The target is a RelE/ParE family toxin of a type II toxin-antitoxin system from Betaproteobacteria.

Target sequence: MPGKASPAPPSANRPAASSPSMPRTRKPLELSPRAAREYHAELEYIAADDPHAAGLVFSRVERTLDLIERNPEIGTPGRLPGTREWPVARTSLTVIYRLRPTKIQVARILHQRRKFP

Starting nanobody, numbered sequentially along the chain: QVQLVESGGGLVQAGGSLRLSCAASGLTLRIILAGWFRQAPGKEREFVAAITGSGKPSYADSVKGRFTISRDNSKNTQYLQMNSLKPEDTAVYYCAAFASPPGSPSDFRSYWGQGTQVTVSS

Predicted complex (target, then binder):
Amino acid sequence: MPGKASPAPPSANRPAASSPSMPRTRKPLELSPRAAREYHAELEYIAADDPHAAGLVFSRVERTLDLIERNPEIGTPGRLPGTREWPVARTSLTVIYRLRPTKIQVARILHQRRKFP
Amino acid sequence: QVQLVESGGGLVQAGGSLRLSCAASGLTLRIILAGWFRQAPGKEREFVAAITGSGKPSYADSVKGRFTISRDNSKNTQYLQMNSLKPEDTAVYYCAAFASPPGSPSDFRSYWGQGTQVTVSS
């Protein structure tokens, strides 16, 4: 099946509604300060020598963040208690996140060693 | 606070040209990477073009030679010039940036626009 998602802003905060409604909105996804620094370091490192690869990695991370935002329970139990993990396809990166009552918090974006040790 | 707003989309005949603009409202951004992505009906969003903060551009193979990305930092605006358009270029085009605001230079975030429709007819 081809992809179906209409892109929504990946990290929009919504103002409080002024009247009663029952929208089917998902929790916003936010990066922790540590995850944001890790993401920045990766993109800046790549972009210094290979802007094309930086664009691809950006696209793949953002697709993964959007997938998690739309489907927050897909992550497998993470190595840290209370977290979930999901790999960024076609990269060595993994998103580590936790589900909070009002948001999805990305705790880390790390290179994952290939399986093992 | 900061919002990216695309403009310049529309309907165009095959072989024609369009120029997309993406302006950031609010604070001037310090850009690590700015880019354009597109999503055709029934397909996943795909990379089109990117430009680094130093001005180095890059392109997906499917658009190389036909599309040109540029950025005017003084206007906080990025552009995508699309020439020799084909029906396969029909999609919603999104601008994006990975950047920080000047008051918080280590606060890097992803910014996305709402998208602008480009339709290329035969």
């Amino acid at each position: 099946m081809p992809g179906k998602a209409s892109p929504a802003p990946p990290s929009a905060n919504r103002p409080a509604a002024s009247s009663p409604s029952m929208p089917r909105t998902r929790k916003p996804l936010e990066l922790s300060p540590r995850a944001a620094r890790e993401y920045h370091a990766e993109l800046e490192y790549i972009a210094a020598d290979d802007p094309h690869a930086a664009g691809l990695v950006f696209s793949r991370v953002e697709r993964t963040l959007d997938l998690i935002e739309r489907n927050p329970e897909i992550g497998t139990p993470g190595r840290l208690p209370g977290t979930r993990e999901w790999p960024v396809a076609r990269t060595s990166l993994t998103v580590i996140y936790r589900l909070r009552p009002t948001k999805i918090q990305v705790a880390r974006i790390l290179h994952q060693r290939r399986k093992f040790p | 606070q900061v919002q990216l707003v695309e403009s310049g989309g529309g309907l165009v005949q095959a072989g024609g040209s369009l120029r997309l603009s993406c302006a950031a409202s609010g604070l001037t951004l310090r850009i690590i990477l700015a880019g354009w992505f597109r999503q055709a009906p029934g397909k996943e969003r795909e990379f089109v073009a990117a430009i680094t903060g130093s001005g180095k551009p890059s392109y997906a193979d499917s658009v190389k030679g036909r599309f040109t990305i540029s950025r005017d930092n003084s206007k906080n605006t990025q552009y995508l010039q699309m020439n020799s358009l084909k029906p396969e270029d029909t999609a919603v085009y999104y601008c994006a940036a990975f950047a920080s605001p000047p008051g918080s230079p280590s606060d890097f975030r992803s910014y996305w626009g709402q998208g602008t429709q480009v339709t290329v007819s035969s």

All the structures and changes in binding described here are predictions, not measurements.

The nanobody mutation F108W, in CDR3, is worth a look, because it is predicted to improve binding. The phenylalanine rests against the target's H40, and tryptophan keeps that contact while adding a hydrogen bond to it. The nanobody's I32 also picks up target L43. A larger ring with a polar NH seems a good partner for the histidine, and this variant becomes the incumbent.

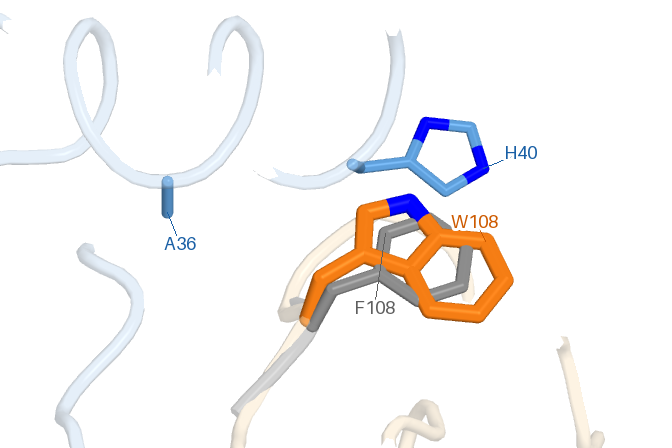
F108W beside target A36 and H40, with the old side chain in gray, the new one in orange and target residues in blue. These views use one predicted model apiece and draw its polar contacts as dashes; the discussion ignores those that don't recur across predictions.

According to the structural model, S110H in CDR3 decreases binding. The serine lies against target F58 and hydrogen-bonds to E62. Histidine keeps the bond but trades F58 for target L31, and the nanobody shifts. The ring may be too bulky for this spot, so serine stays.

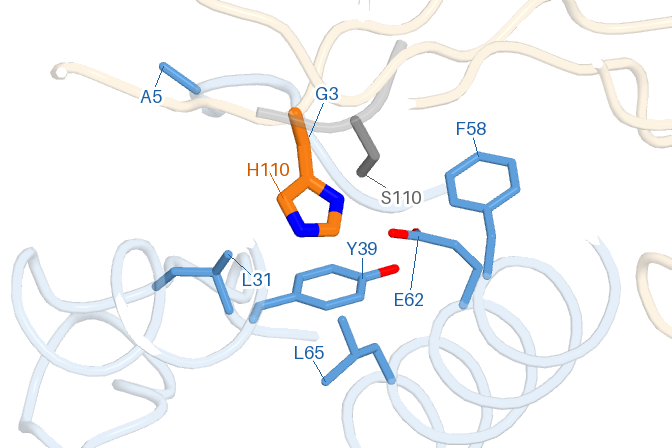
S110H, with target residues including L31, F58 and E62.

For this binder, R109L in CDR3 is expected to hinder binding severely. The arginine touches K4 near the target's N-terminus, whereas leucine finds no stable partner. The nanobody moves, its framework F47 comes away from target G55 and L56, and its R45 gains a salt bridge to target D66 but approaches the like-charged R14. The damage may lie in this wider rearrangement, and we keep the arginine.

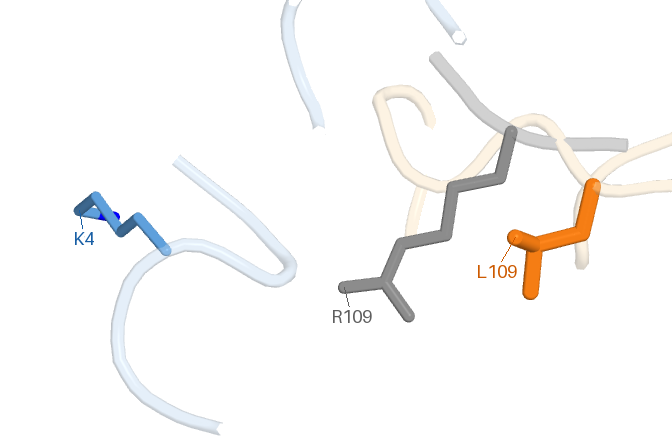
R109L next to target K4.

W108Y merits a look, because it is predicted to impair binding. Like tryptophan, tyrosine both packs against target H40 and hydrogen-bonds to it. However, the pose changes and the nanobody's I32 loses target L43, although its K56 gains a bond to the backbone of target A48. A hydrogen bond to H40 is evidently not enough, and the size of the indole probably matters too.

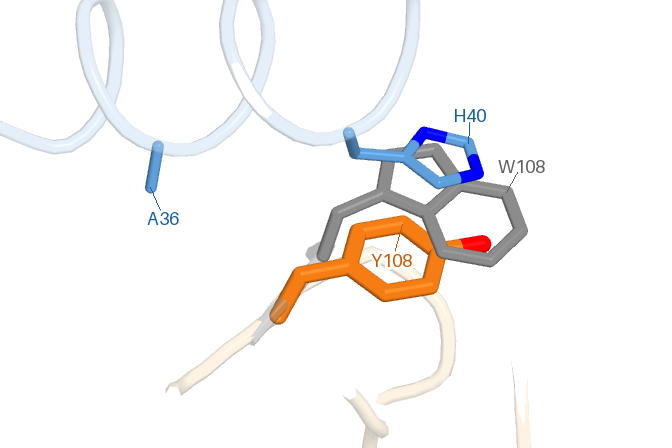
W108Y beside target A36 and H40.

In the model, W108L decreases binding sharply. Leucine has neither the broad flat face nor the NH that tryptophan offers target H40. This variant cannot be placed reliably on the target, so there are no new contacts to interpret, and tryptophan remains.

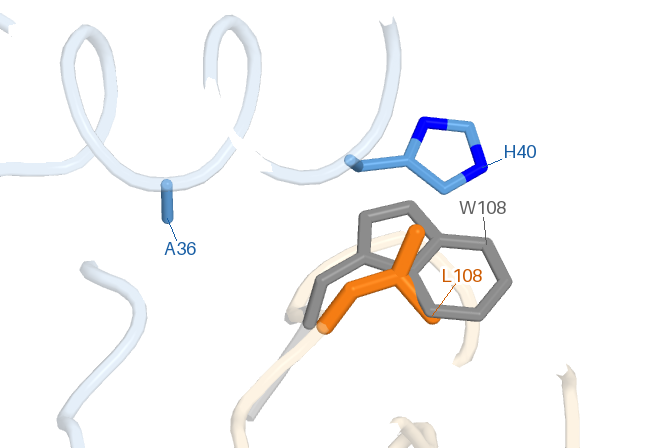
W108L laid onto the incumbent's pose, near target A36 and H40.

F98I, also in CDR3, is predicted to hinder binding badly. The phenylalanine sits against target Y39, H40, L43 and F58, a largely aromatic patch on the helices. With isoleucine, no trustworthy complex emerges. I suspect that a shorter, branched side chain cannot span the patch as the ring does, however hydrophobic it is.

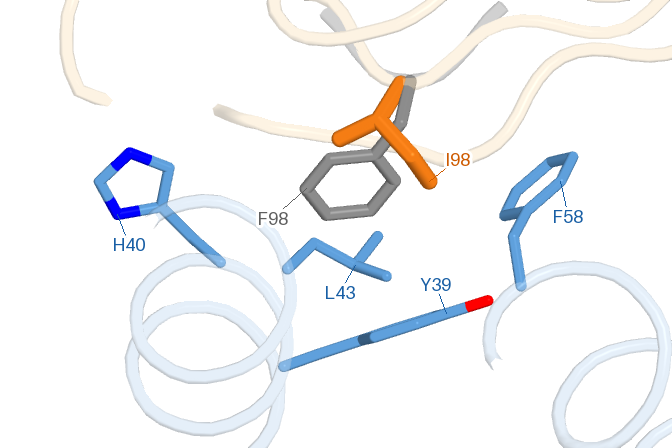
F98I laid onto the incumbent's pose, among target Y39, H40, L43 and F58.

I32L in CDR1 deserves attention, because it improves predicted binding. Isoleucine contacts target H40 and L43, while leucine, in an adjusted pose, contacts L43 and the target's E44. The two side chains have the same size and chemistry, so the gain plausibly comes from shape, with the branch moved one carbon outward. The incumbent now carries F108W and I32L.

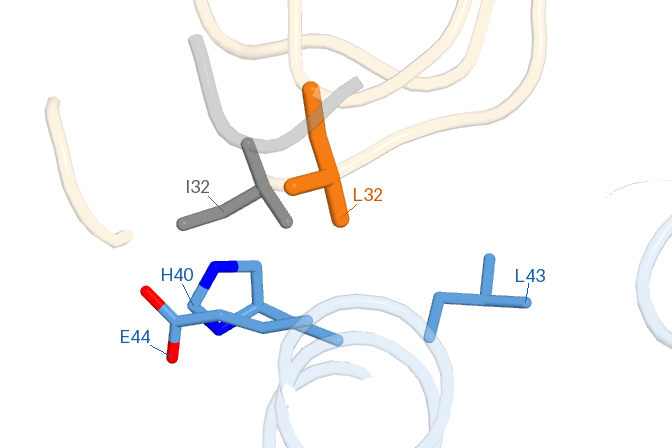
I32L against target H40, L43 and E44.

According to the model, F98K greatly decreases binding. Lysine gives up the ring's packing against target Y39, H40, L43 and F58 for a salt bridge to the target's E44. As the nanobody shifts, its L33 and F37 lose target F58, and its W112 loses a hydrogen bond to target E62. An ion pair looks a poor exchange for the aromatic packing, and F98 stays.

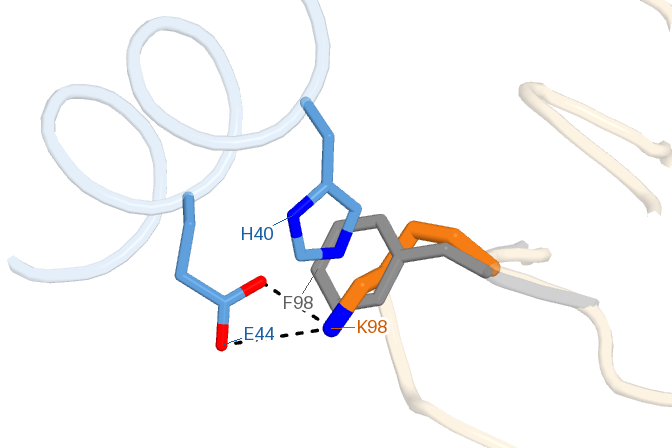
F98K near target H40 and E44, with the old binder laid onto the new pose.

For this nanobody, P57T in CDR2 is predicted to be about binding-neutral. Neither proline nor threonine makes a lasting contact with the target. The pose moves and the neighbouring K56 gains a hydrogen bond to the backbone of target A48, but to no clear benefit, so the incumbent stands.

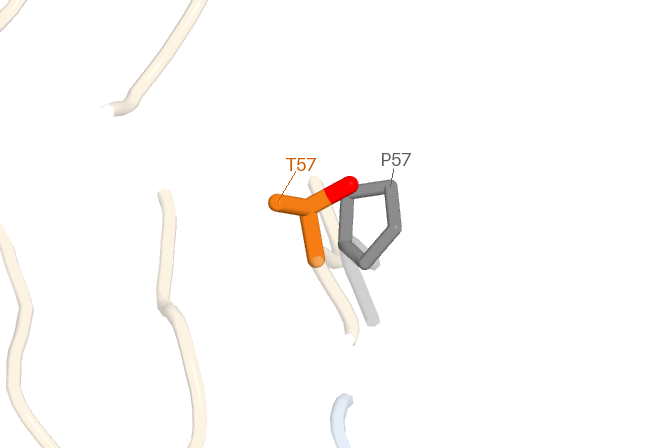
P57T, with no target residue close enough to be drawn.

S58Y in CDR2 is worth examining, because it is predicted to impair binding severely. Serine and tyrosine both lie against target P51 and H52, so the contacts alone do not explain the loss. The pose does change, and my guess is that the large ring crowds a place where the loop needs to sit close.

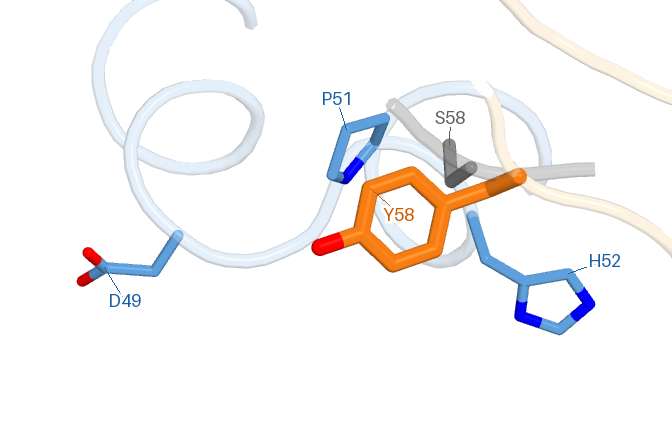
S58Y beside target D49, P51 and H52.

The model has R109M decreasing binding. In the current incumbent the arginine has no persistent target contact, and methionine only grazes target S6 in a shifted pose. There is little here to account for the result, though like leucine, methionine puts a nonpolar side chain in place of a polar one. Arginine is retained.

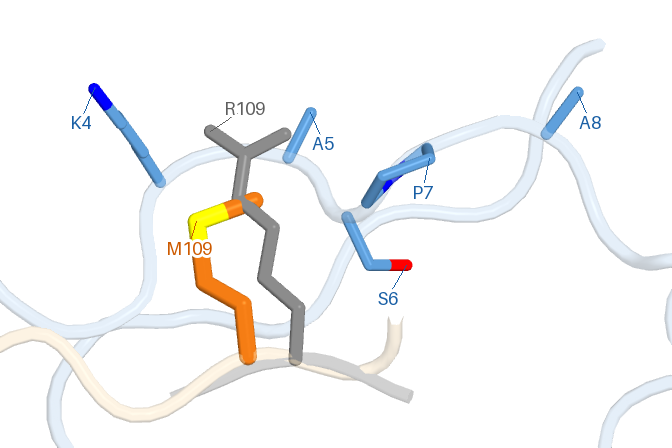
R109M near the target's N-terminal stretch from K4 to A8.

Here, A97D in CDR3 is expected to hinder binding greatly. Alanine just brushes target F58, and aspartate holds no steady contact. The nanobody repositions, with its W108 leaving target H40 for L29 and L65, and its L33 losing target F58. A charge at the base of the loop, right beside F98, probably unsettles the packing around it.

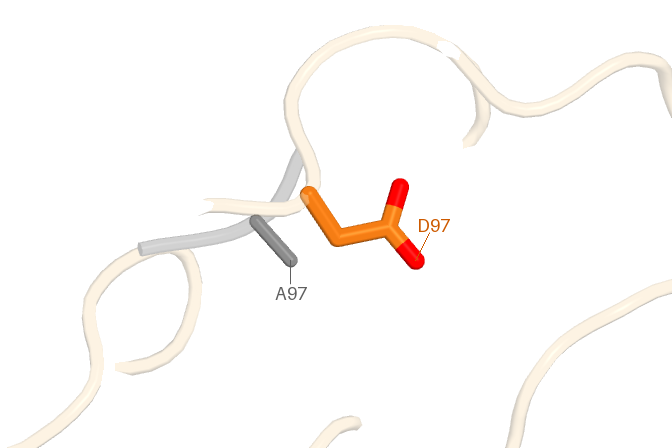
A97D, with no target residue within drawing range.

S58G rewards a look, because it is predicted to improve binding. Where serine presses on target P51 and H52, glycine only skims them. The pose shifts and the nanobody's L33 loses target F58, so added contact is not the explanation. Taken with the tyrosine result, this suggests that less bulk, or perhaps a freer backbone, lets CDR2 settle better. S58G joins F108W and I32L in the incumbent.

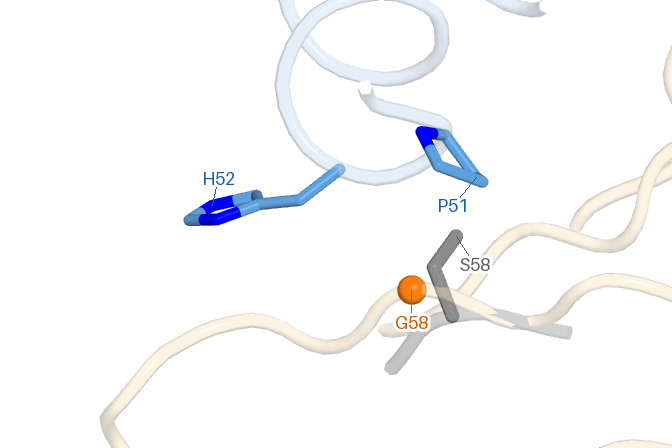
S58G beside target P51 and H52.

According to the structural model, L33Y in CDR1 decreases binding steeply. Leucine now touches only target A54. Tyrosine reaches A54, G55 and F58 and hydrogen-bonds to the G55 backbone, while the nanobody's L32 gains target H40. These extra contacts do not explain a loss, though the ring may be a tight fit against the helix. Leucine stays.

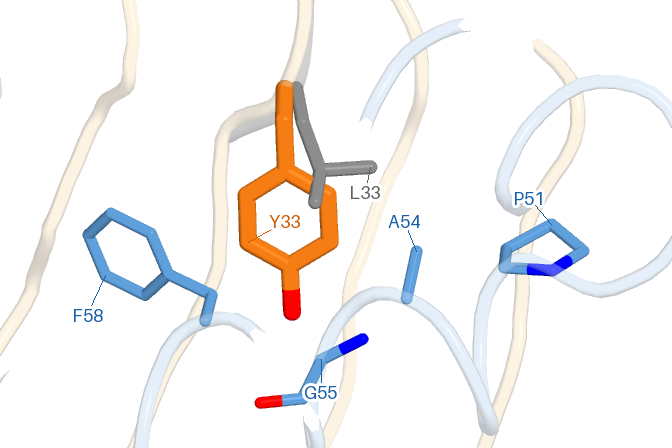
L33Y among target P51, A54, G55 and F58, with the old binder laid onto the new pose.

For this binder, R109H is roughly neutral for predicted binding. The pose moves, but neither arginine nor histidine engages the target consistently. Since leucine and methionine both cost something in earlier incumbents, the position may prefer a polar residue without needing arginine itself. The incumbent is unchanged.

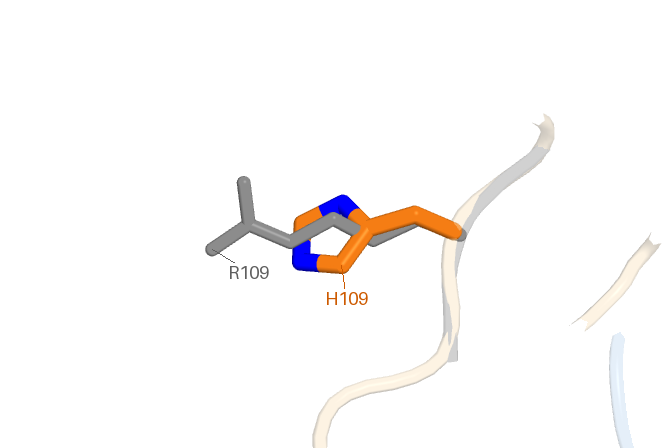
R109H, with the old binder laid onto the new pose and no target residue near enough to draw.

A50N in CDR2 is worth noting, because it hardly moves predicted binding. Alanine lightly touches target P51 and G55. Asparagine packs against P51 and hydrogen-bonds to its backbone, and the nanobody's L33 gains target L43. The cost of taking an amide out of water may cancel what the bond earns, and alanine is kept.

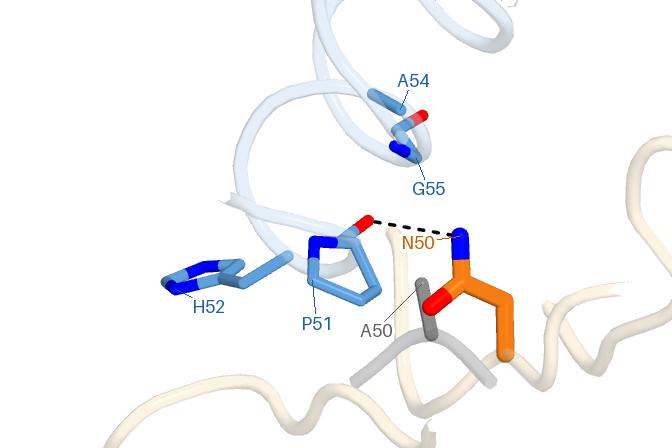
A50N with target P51, H52, A54 and G55.

Tried again in the present incumbent, W108L greatly decreases modelled binding. This time there is a pose to inspect, and leucine contacts target H40 just as tryptophan does, here without a hydrogen bond in either case. Merely touching the histidine is therefore insufficient, which again points to the broad aromatic surface of the indole.

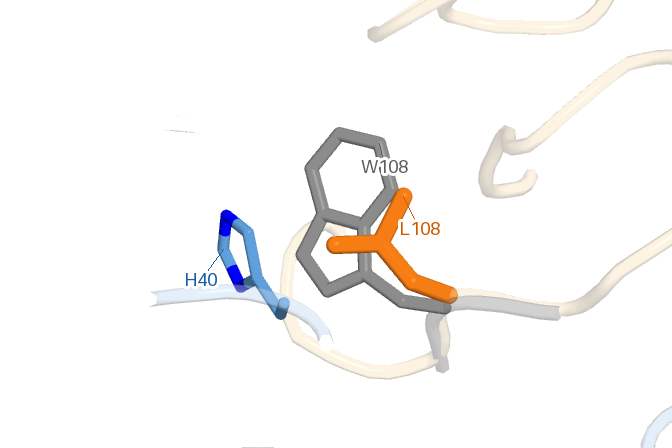
W108L against target H40, with the old binder laid onto the new pose.

For this nanobody, P57V is expected to be essentially binding-neutral. Proline and valine each just graze target P51. The nanobody's K56 loses its contact with that residue, while its R45 gains a hydrogen bond to the backbone of target P15. As with threonine, the position looks peripheral and tolerant, and proline remains.

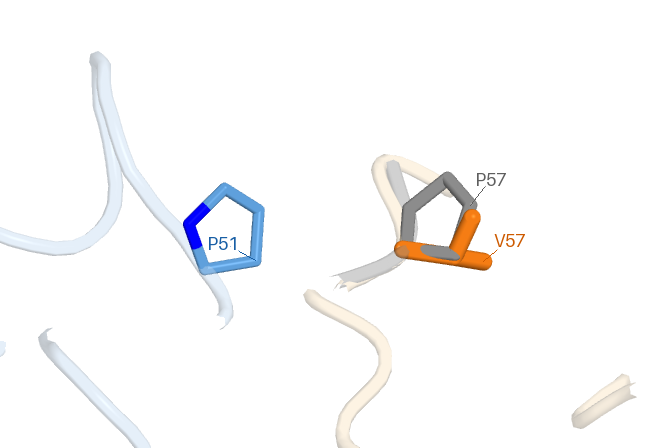
P57V near target P51.

S110Y is worth a look, because it is predicted to impair binding severely. Tyrosine packs against target L31, Y39 and F58 and hydrogen-bonds to Y39, but it forfeits the serine's bond to target E62. The nanobody's W108 gains a bond to target H40, while its F98 loses target F58. As with histidine, a ring here seems to disturb the packing around F58, so serine is kept.

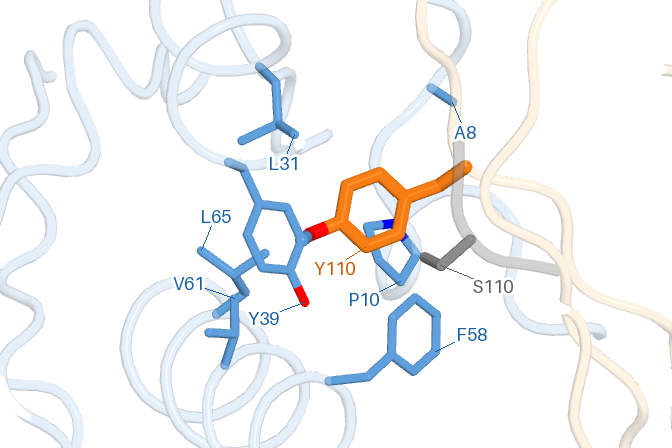
S110Y, with target residues including L31, Y39, F58, V61 and L65.

The best design overall carries F108W, I32L and S58G. It is predicted to bind far better than the starting nanobody, and its interface is modelled with confidence.

Final sequence: QVQLVESGGGLVQAGGSLRLSCAASGLTLRILLAGWFRQAPGKEREFVAAITGSGKPGYADSVKGRFTISRDNSKNTQYLQMNSLKPEDTAVYYCAAFASPPGSPSDWRSYWGQGTQVTVSS

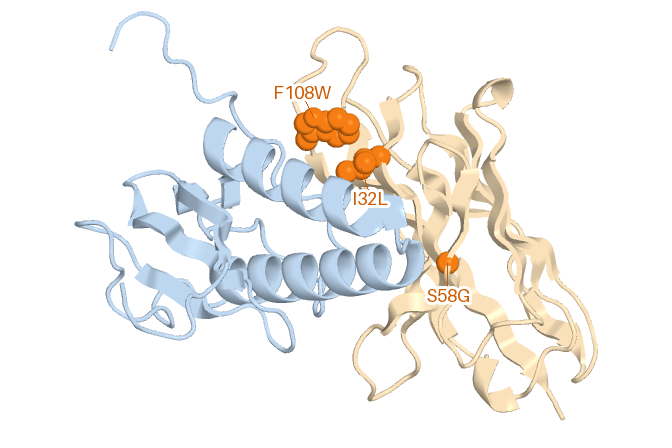
The whole final complex, with the target in pale blue, the nanobody in pale orange and the mutated positions as orange spheres.

The predictions favor a binder that covers the target's helical face with well-fitted aromatic and aliphatic side chains. The nanobody's F98 is central, spanning target Y39, H40, L43 and F58, and neither isoleucine nor lysine substitutes for it. Against target H40, position 108 does best with tryptophan, less well with phenylalanine or tyrosine, and poorly with leucine. Leucine is preferred to isoleucine at 32, against target L43 and E44, and to tyrosine at 33, against target A54. Small residues are favored elsewhere: glycine at 58 beside target P51 and H52, alanine at 97, and serine at 110, which bonds to target E62.

Several untested nanobody residues complete the modelled interface. F37, A96 and W112 surround target F58, and F47 covers target H52, G55 and L56. On the polar side, W112 bonds to target E62, the nanobody's E44 and R45 hold target R63, and K56 and Y59 bond to target D49 and H52, respectively.

Positions 50 and 57 tolerate the changes tried, and 109 accepts histidine. The predictions argue against rings at 33, 58 and 110, the charged replacements tried at 97 and 98, and nonpolar side chains at 109. On this surface they favor a good fit over simply adding contacts or hydrogen bonds.